User: The target is the metal-sensing transcriptional repressor from the cyanobacterium endosymbiont of Rhopalodia gibberula.

Target sequence: MNNESCYHGMRSRVHSNESLNKIYNHLSRIEGHIRGVKTMVTENRPCPEILVQLAAVRGAIDRVSRLVLDKHLSECVARAAQEGNINEEIEELKAALDRFLS

Starting minibinder: MEELLEAVIRSIEWFVNNGKDEDGPDDAPFVPEDTREAFKRMLGGDDDLSSEEKEEMQEQLDEKVDELLEELDDDDDDDDDDD

In silico complex, binder last:
């Protein structure tokens, strides 16, 4: 199995369109959600209603970010299992989580 | 917190009635789950409510959302058969 990076290549060890389709579909739903919020603004909906929907969009973006991190984690774990570099992969994961959580 | 719950319900109602006709065929339709989760996060930040009170408010939202979605399904399926 080739040493493909978690950061590069669509030729990862897990050659699955399911993860990419899932991420893409969530983004499509967020896009439509935002489009609806733009319509709320043009129709002068009360600001609390708009703010609630903006909070919902933010949560959906966090969910997509989690899906991307899950994909990254799975790729790093698979590479560590193949190459035996578990400690290095764990440190990369800690760094990525710190950037996402900060 | 009753004002927040009302805003949540009214924004879902607006989206159900007005905000989804242009969506794509797949996973693009409005789903109130994102809005319910946003409400749950806002409730979690409220230190004045007990865990039991927060659960009751979430149940109230869930019941109202189910009621709104049932009215939409009835309008699409059952009301087409009326008259």
């Amino acid at each position: 199995m080739n040493n493909e990076s978690c950061y590069h290549g669509m030729r990862s060890r897990v050659h699955s369109n399911e993860s990419l389709n899932k991420i893409y579909n969530h983004l499509s739903r967020i896009e439509g959600h935002i489009r609806g919020v733009k319509t709320m603004v043009t129709e002068n909906r009360p600001c609390p209603e708009i703010l609630v929907q903006l909070a919902a969009v933010r949560g959906a973006i966090d969910r997509v970010s989690r899906l991307v991190l899950d994909k990254h984690l799975s790729e790093c774990v698979a590479r560590a299992a193949q190459e035996g570099n578990i400690n290095e992969e764990i440190e990369e994961l800690k760094a990525a989580l710190d950037r996402f959580l900060s | 917190m009753e004002e927040l719950l009302e805003a949540v319900i009214r924004s879902i109602e607006w989206f159900v009635n007005n905000g989804k006709d242009e969506d794509g065929p797949d996973d693009a339709p409005f789903v109130p789950e994102d809005t319910r989760e946003a409400f749950k996060r806002m409730l979690g930040g409220d230190d004045d409510l007990s865990s039991e009170e927060k659960e009751e408010m979430q149940e109230q939202l869930d019941e109202k959302v189910d009621e709104l979605l049932e009215e939409l399904d009835d309008d699409d399926d059952d009301d087409d058969d009326d008259d």

Reply: Every structure and outcome here comes from prediction, and none reflects a measured affinity.

User: What does V8I/F15V/E37R do to the starting binder?

Reply: It underperforms badly in silico, with no reliable pose. In the parent, helix 1 sets V8 against target V52 and F15 among target H33, G36, V37, M40 and Q53, while E37 on helix 2 pairs with target R63. Valine probably underfills the F15 site, and arginine may repel R63, but this round cannot separate the mutations.

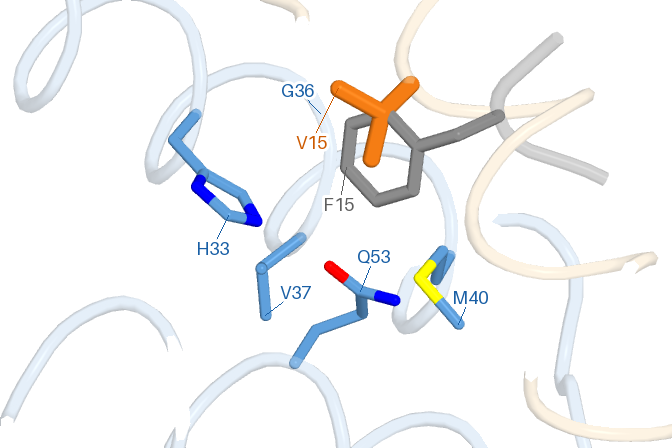
F15V beside target H33, G36, V37, M40 and Q53, with the old side chain gray, the new one orange and target residues blue. These views use one predicted model apiece and draw its polar contacts as dashes; the description keeps to bonds found in a majority of the models.

User: What about A7G/F15P/F30R?

Reply: By the model, it is far less likely to bind. The parent's A7 rests on target P48, and its F30 grazes target H33 and Q53, whereas the variant cannot be placed with confidence. Proline removes the F15 ring and, like glycine, may destabilize helix 1.

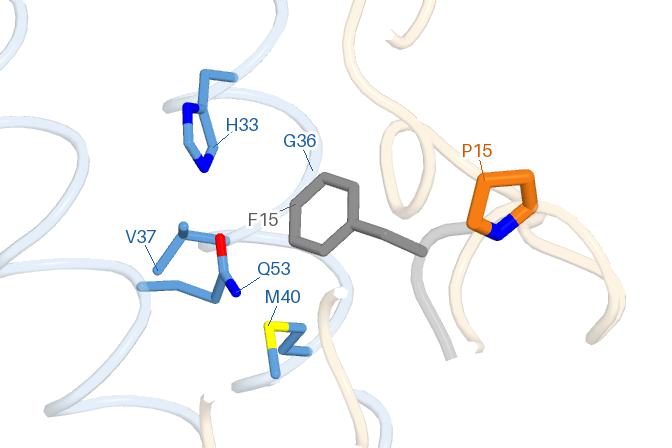
F15P laid onto the parent's pose, near target H33, G36, V37, M40 and Q53.

User: And T35H, on helix 2?

Reply: It underperforms in silico. Binder T35 hydrogen-bonds to target Q53, and histidine yields no dependable pose. Its larger ring may not fit where the small hydroxyl does.

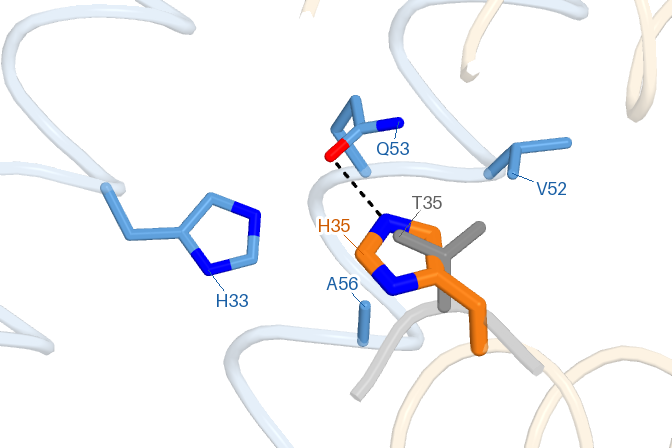
T35H with target H33, V52, Q53 and A56.

User: How does F15K fare alone?

Reply: It is much less likely to bind, by the model, and its placement is uncertain. This round isolates binder F15: a charged lysine probably suits the largely nonpolar patch around target V37 and M40 far less than an aromatic ring does.

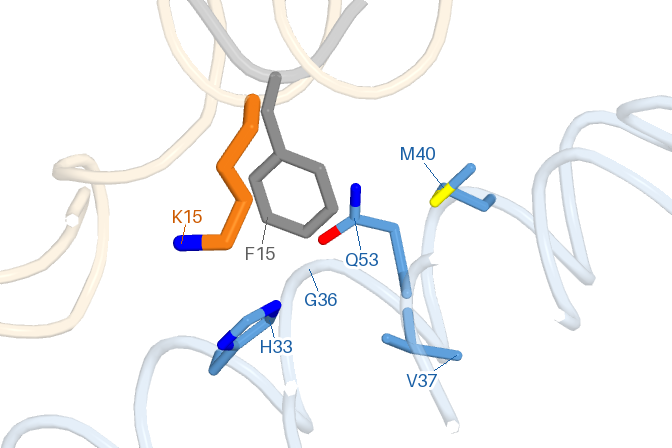
F15K with target H33, G36, V37, M40 and Q53.

User: What happens with R10D, on helix 1?

Reply: It ties in silico, so the parent stays. Binder R10 forms a salt bridge with target E49 but sits near the positive target R45. Aspartate still touches E49, now with like charges adjacent. Relief of the R45 repulsion may offset that cost.

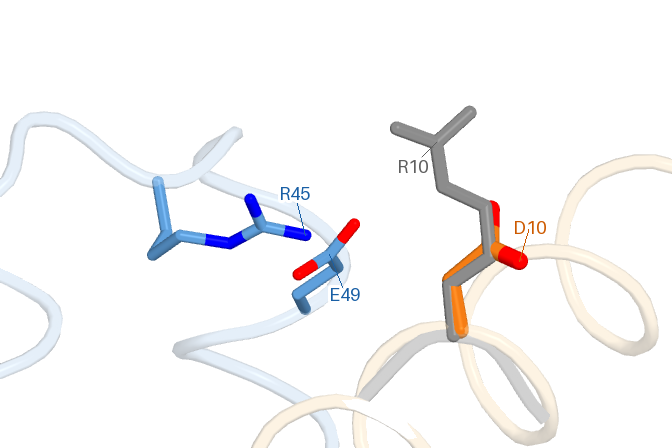
R10D with target R45 and E49.

User: And N18F/D27L?

Reply: The pair outperforms in silico and becomes the parent. Neither old residue holds a steady contact. Now F18 on helix 1 lies against target G36 and T39, and L27 on helix 2 against target G32. Glycines leave exposed backbone that nonpolar side chains can cover, which may explain the joint gain. Binder V31 also shifts from target R29 to H33, while binder F30 picks up R29.

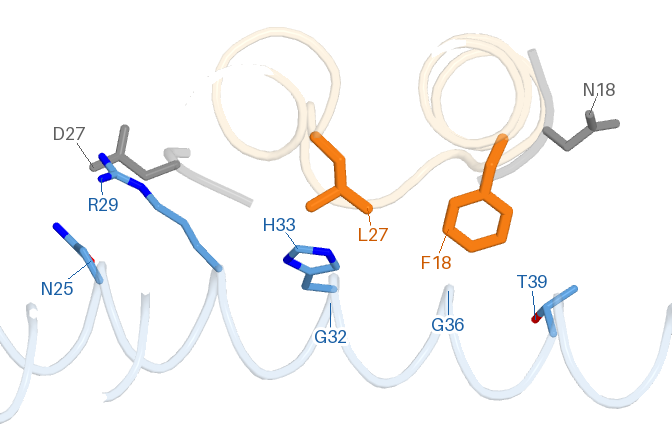
N18F/D27L with target R29, G32, G36 and T39.

User: What does V8A do?

Reply: The model finds it more likely to bind, and it is carried forward. Binder V8 presses on target V52, which alanine only brushes. Meanwhile, binder W14 settles against target E43 and binder L27 against target R29, so the smaller side chain may let the helices seat better.

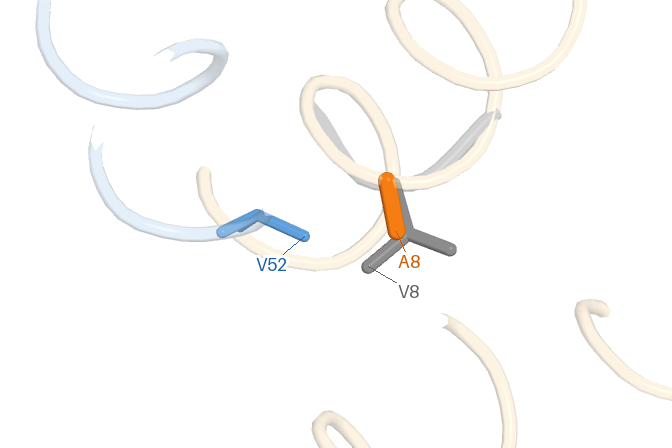
V8A with target V52.

User: How about W14Y, on helix 1?

Reply: It performs about the same in silico and is not kept. Tyrosine retains the hydrogen bond to target E43 and contact with M40 and R45, but loses target G36 and T39. A smaller aromatic donor apparently does most of the job.

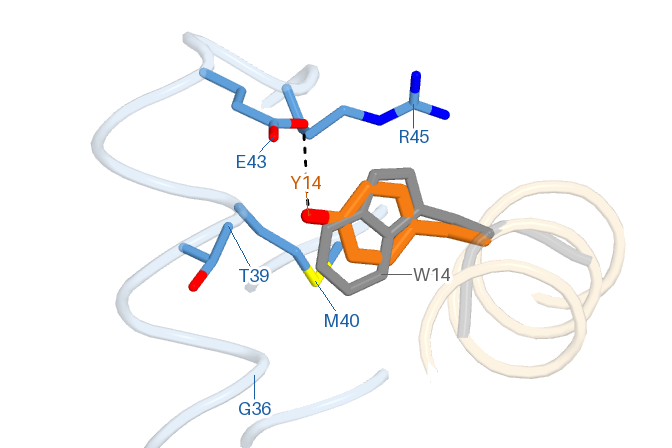
W14Y with target G36, T39, M40, E43 and R45.

User: And A7E/A8P/T35N?

Reply: This underperforms heavily in silico, leaving no trustworthy pose. The parent's A7 lies against target P48 and E49, where glutamate could be crowded and repelled. Proline may distort helix 1 near target V52, and asparagine may lose the hydrogen bond to target Q53. Any of these could contribute.

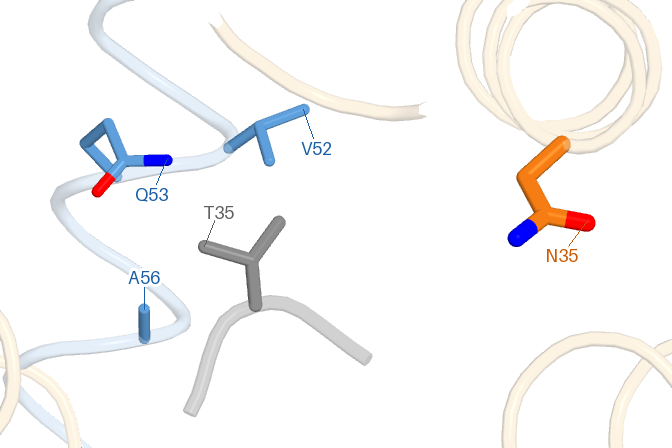
T35N laid onto the parent's pose, near target V52, Q53 and A56.

User: What comes of A7E/I12G/M42R?

Reply: Binding is far less likely, by the model, and no convincing complex emerges. In the parent, I12 skims target Q53 and M42 on helix 2 covers target V52. Besides placing glutamate near target E49, the mutations may loosen helix 1 and force a charge against a nonpolar surface.

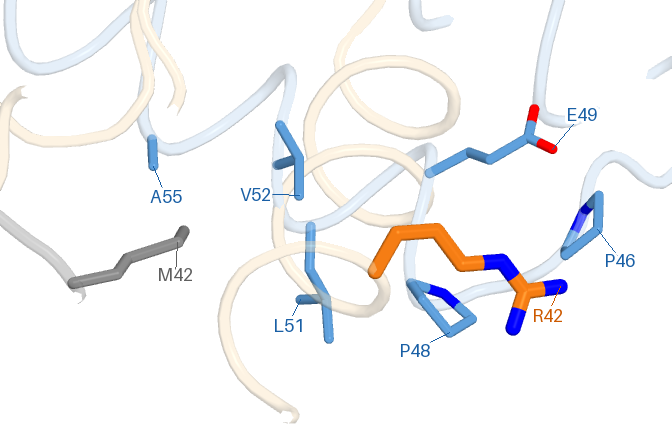
M42R laid onto the parent's pose, near target P48, E49, L51, V52 and A55.

User: What about E3I/G19F/E37D?

Reply: It outperforms in silico and is the new parent. On helix 1, I3 reaches target P48 and F19 reaches target G32, both from positions without lasting contact before. Binder D37 forms a salt bridge with target R63, which E37 only grazes in the outgoing parent. Wider nonpolar coverage and better charge pairing may both help.

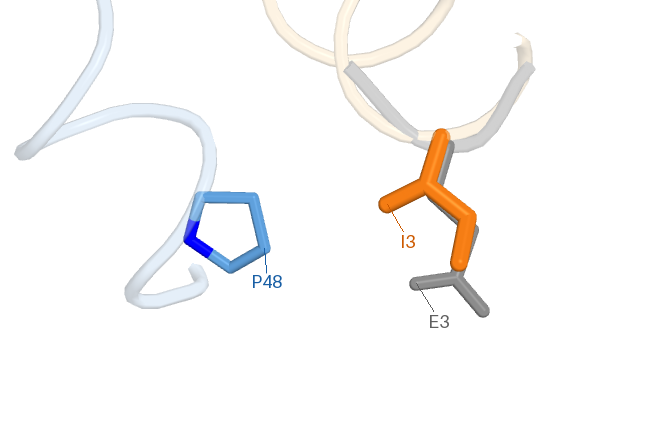
E3I with target P48.

User: And F19L?

Reply: The predicted outcome is about the same, so F19 stays. Leucine loses the contact with target G32, suggesting that this contact contributes little by itself.

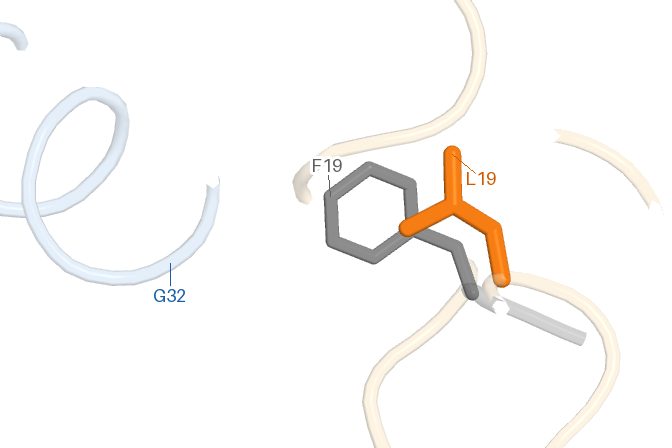
F19L with target G32.

User: How does M42V fare?

Reply: It underperforms by a wide margin in silico. Binder M42 lies on target V52, but with valine no reliable pose appears. The short, branched side chain probably lacks methionine's reach and is less comfortable in a helix.

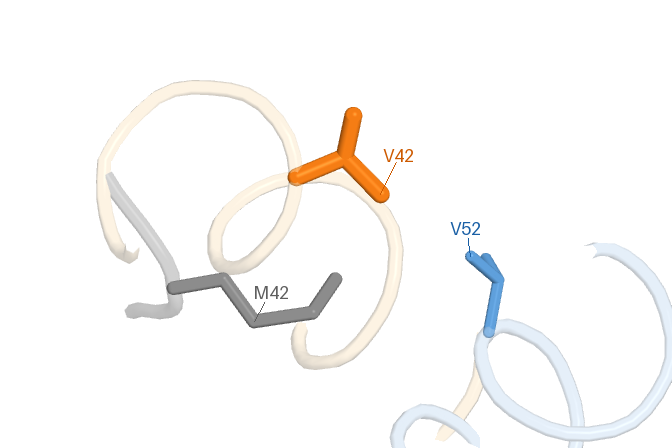
M42V laid onto the parent's pose, near target V52.

User: What does G44A do, on helix 2?

Reply: It makes little difference in silico and is dropped. Neither residue consistently touches the target.

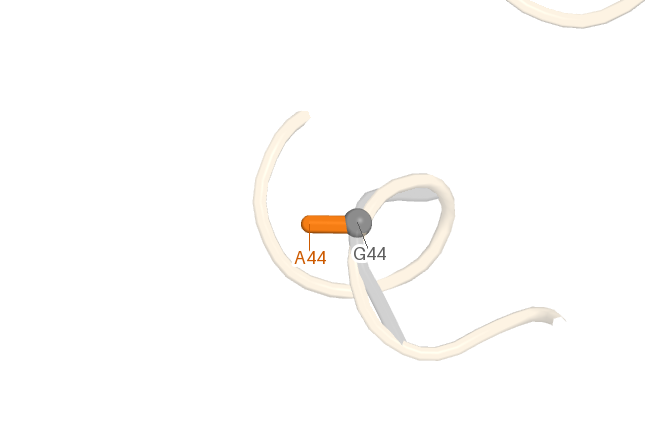
G44A, with no target residue close enough to draw.

User: And L4V, on helix 1?

Reply: It is about as likely to bind, by the model, so L4 remains. Both side chains only brush target V52, which may explain the tolerance.

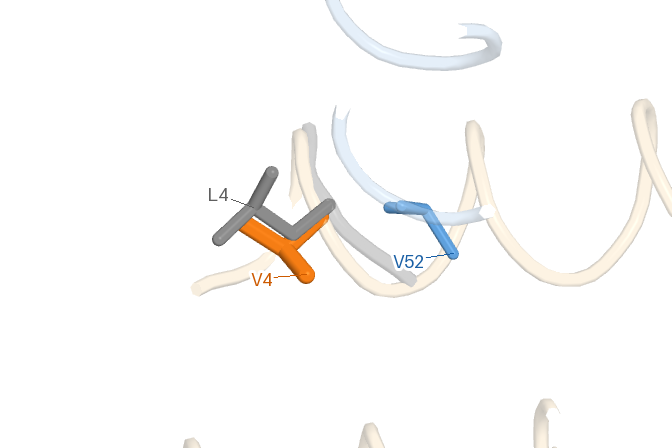
L4V with target V52.

User: What happens with R10D/W14Y/G24E?

Reply: It comes out level in silico, and the parent stands. Binder E24, in a loop, gains a salt bridge with target R35, which binder F18 now touches too. However, D10 trades packing against target E49 for a like-charge approach, and Y14 again loses target G36 and T39. Gains and losses may cancel.

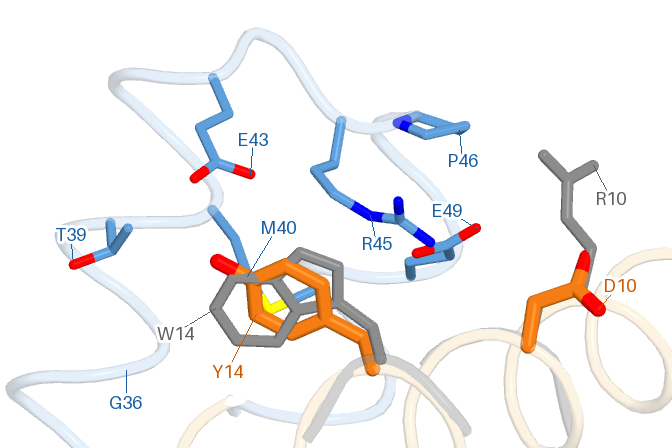
R10D/W14Y with target G36, T39, M40, E43, R45 and E49.

User: And G24E alone?

Reply: It outperforms the parent in silico and is kept. Glycine has no steady contact, whereas glutamate pairs with the positive target R35. This suggests that R10D and W14Y together mask its benefit, although each looks neutral alone on an earlier parent.

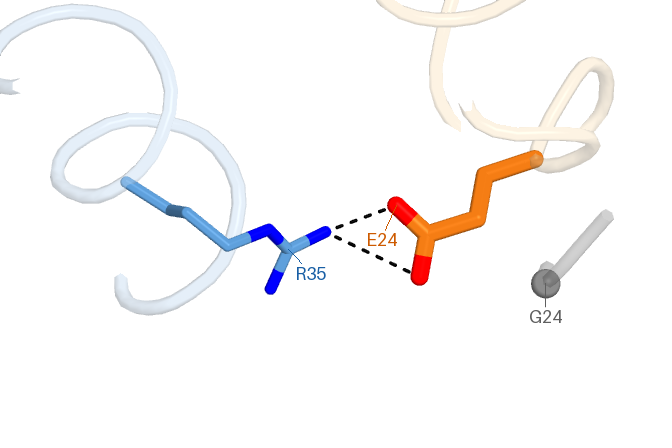
G24E with target R35.

User: Which design is best overall?

Reply: The one carrying E3I/V8A/N18F/G19F/G24E/D27L/E37D. By the model, it is far more likely to bind than the start, and its interface is predicted with confidence.

Final sequence: MEILLEAAIRSIEWFVNFFKDEDEPDLAPFVPEDTRDAFKRMLGGDDDLSSEEKEEMQEQLDEKVDELLEELDDDDDDDDDDD

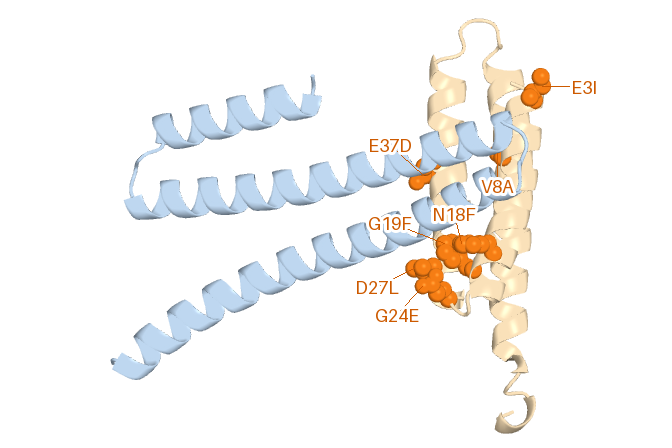
The final complex, with the target pale blue, the binder pale orange and side chains that differ from the start as orange spheres.

User: What does this target want from a binder?

Reply: The predictions favor an aromatic core on helix 1: F15 against target H33, G36, V37 and M40, and tryptophan or tyrosine at 14 hydrogen-bonding to target E43. Around target V52, they favor a small alanine at binder position 8 and a long methionine at 42. Nonpolar I3, F18, F19 and L27 widen the binder's footprint, though their gains come only in combinations, and leucine serves about as well at 19.

The favored polar contacts are hydrogen bonds from binder S11 and T35 to target Q53, and salt bridges from binder E24 to target R35 and from binder D34 and D37 to target R63.

The predictions argue directly against F15K, T35H and M42V. Proline or glycine within helix 1, glutamate at binder position 7 and arginine at 30, 37 or 42 also look risky, although that evidence comes only from combined mutations.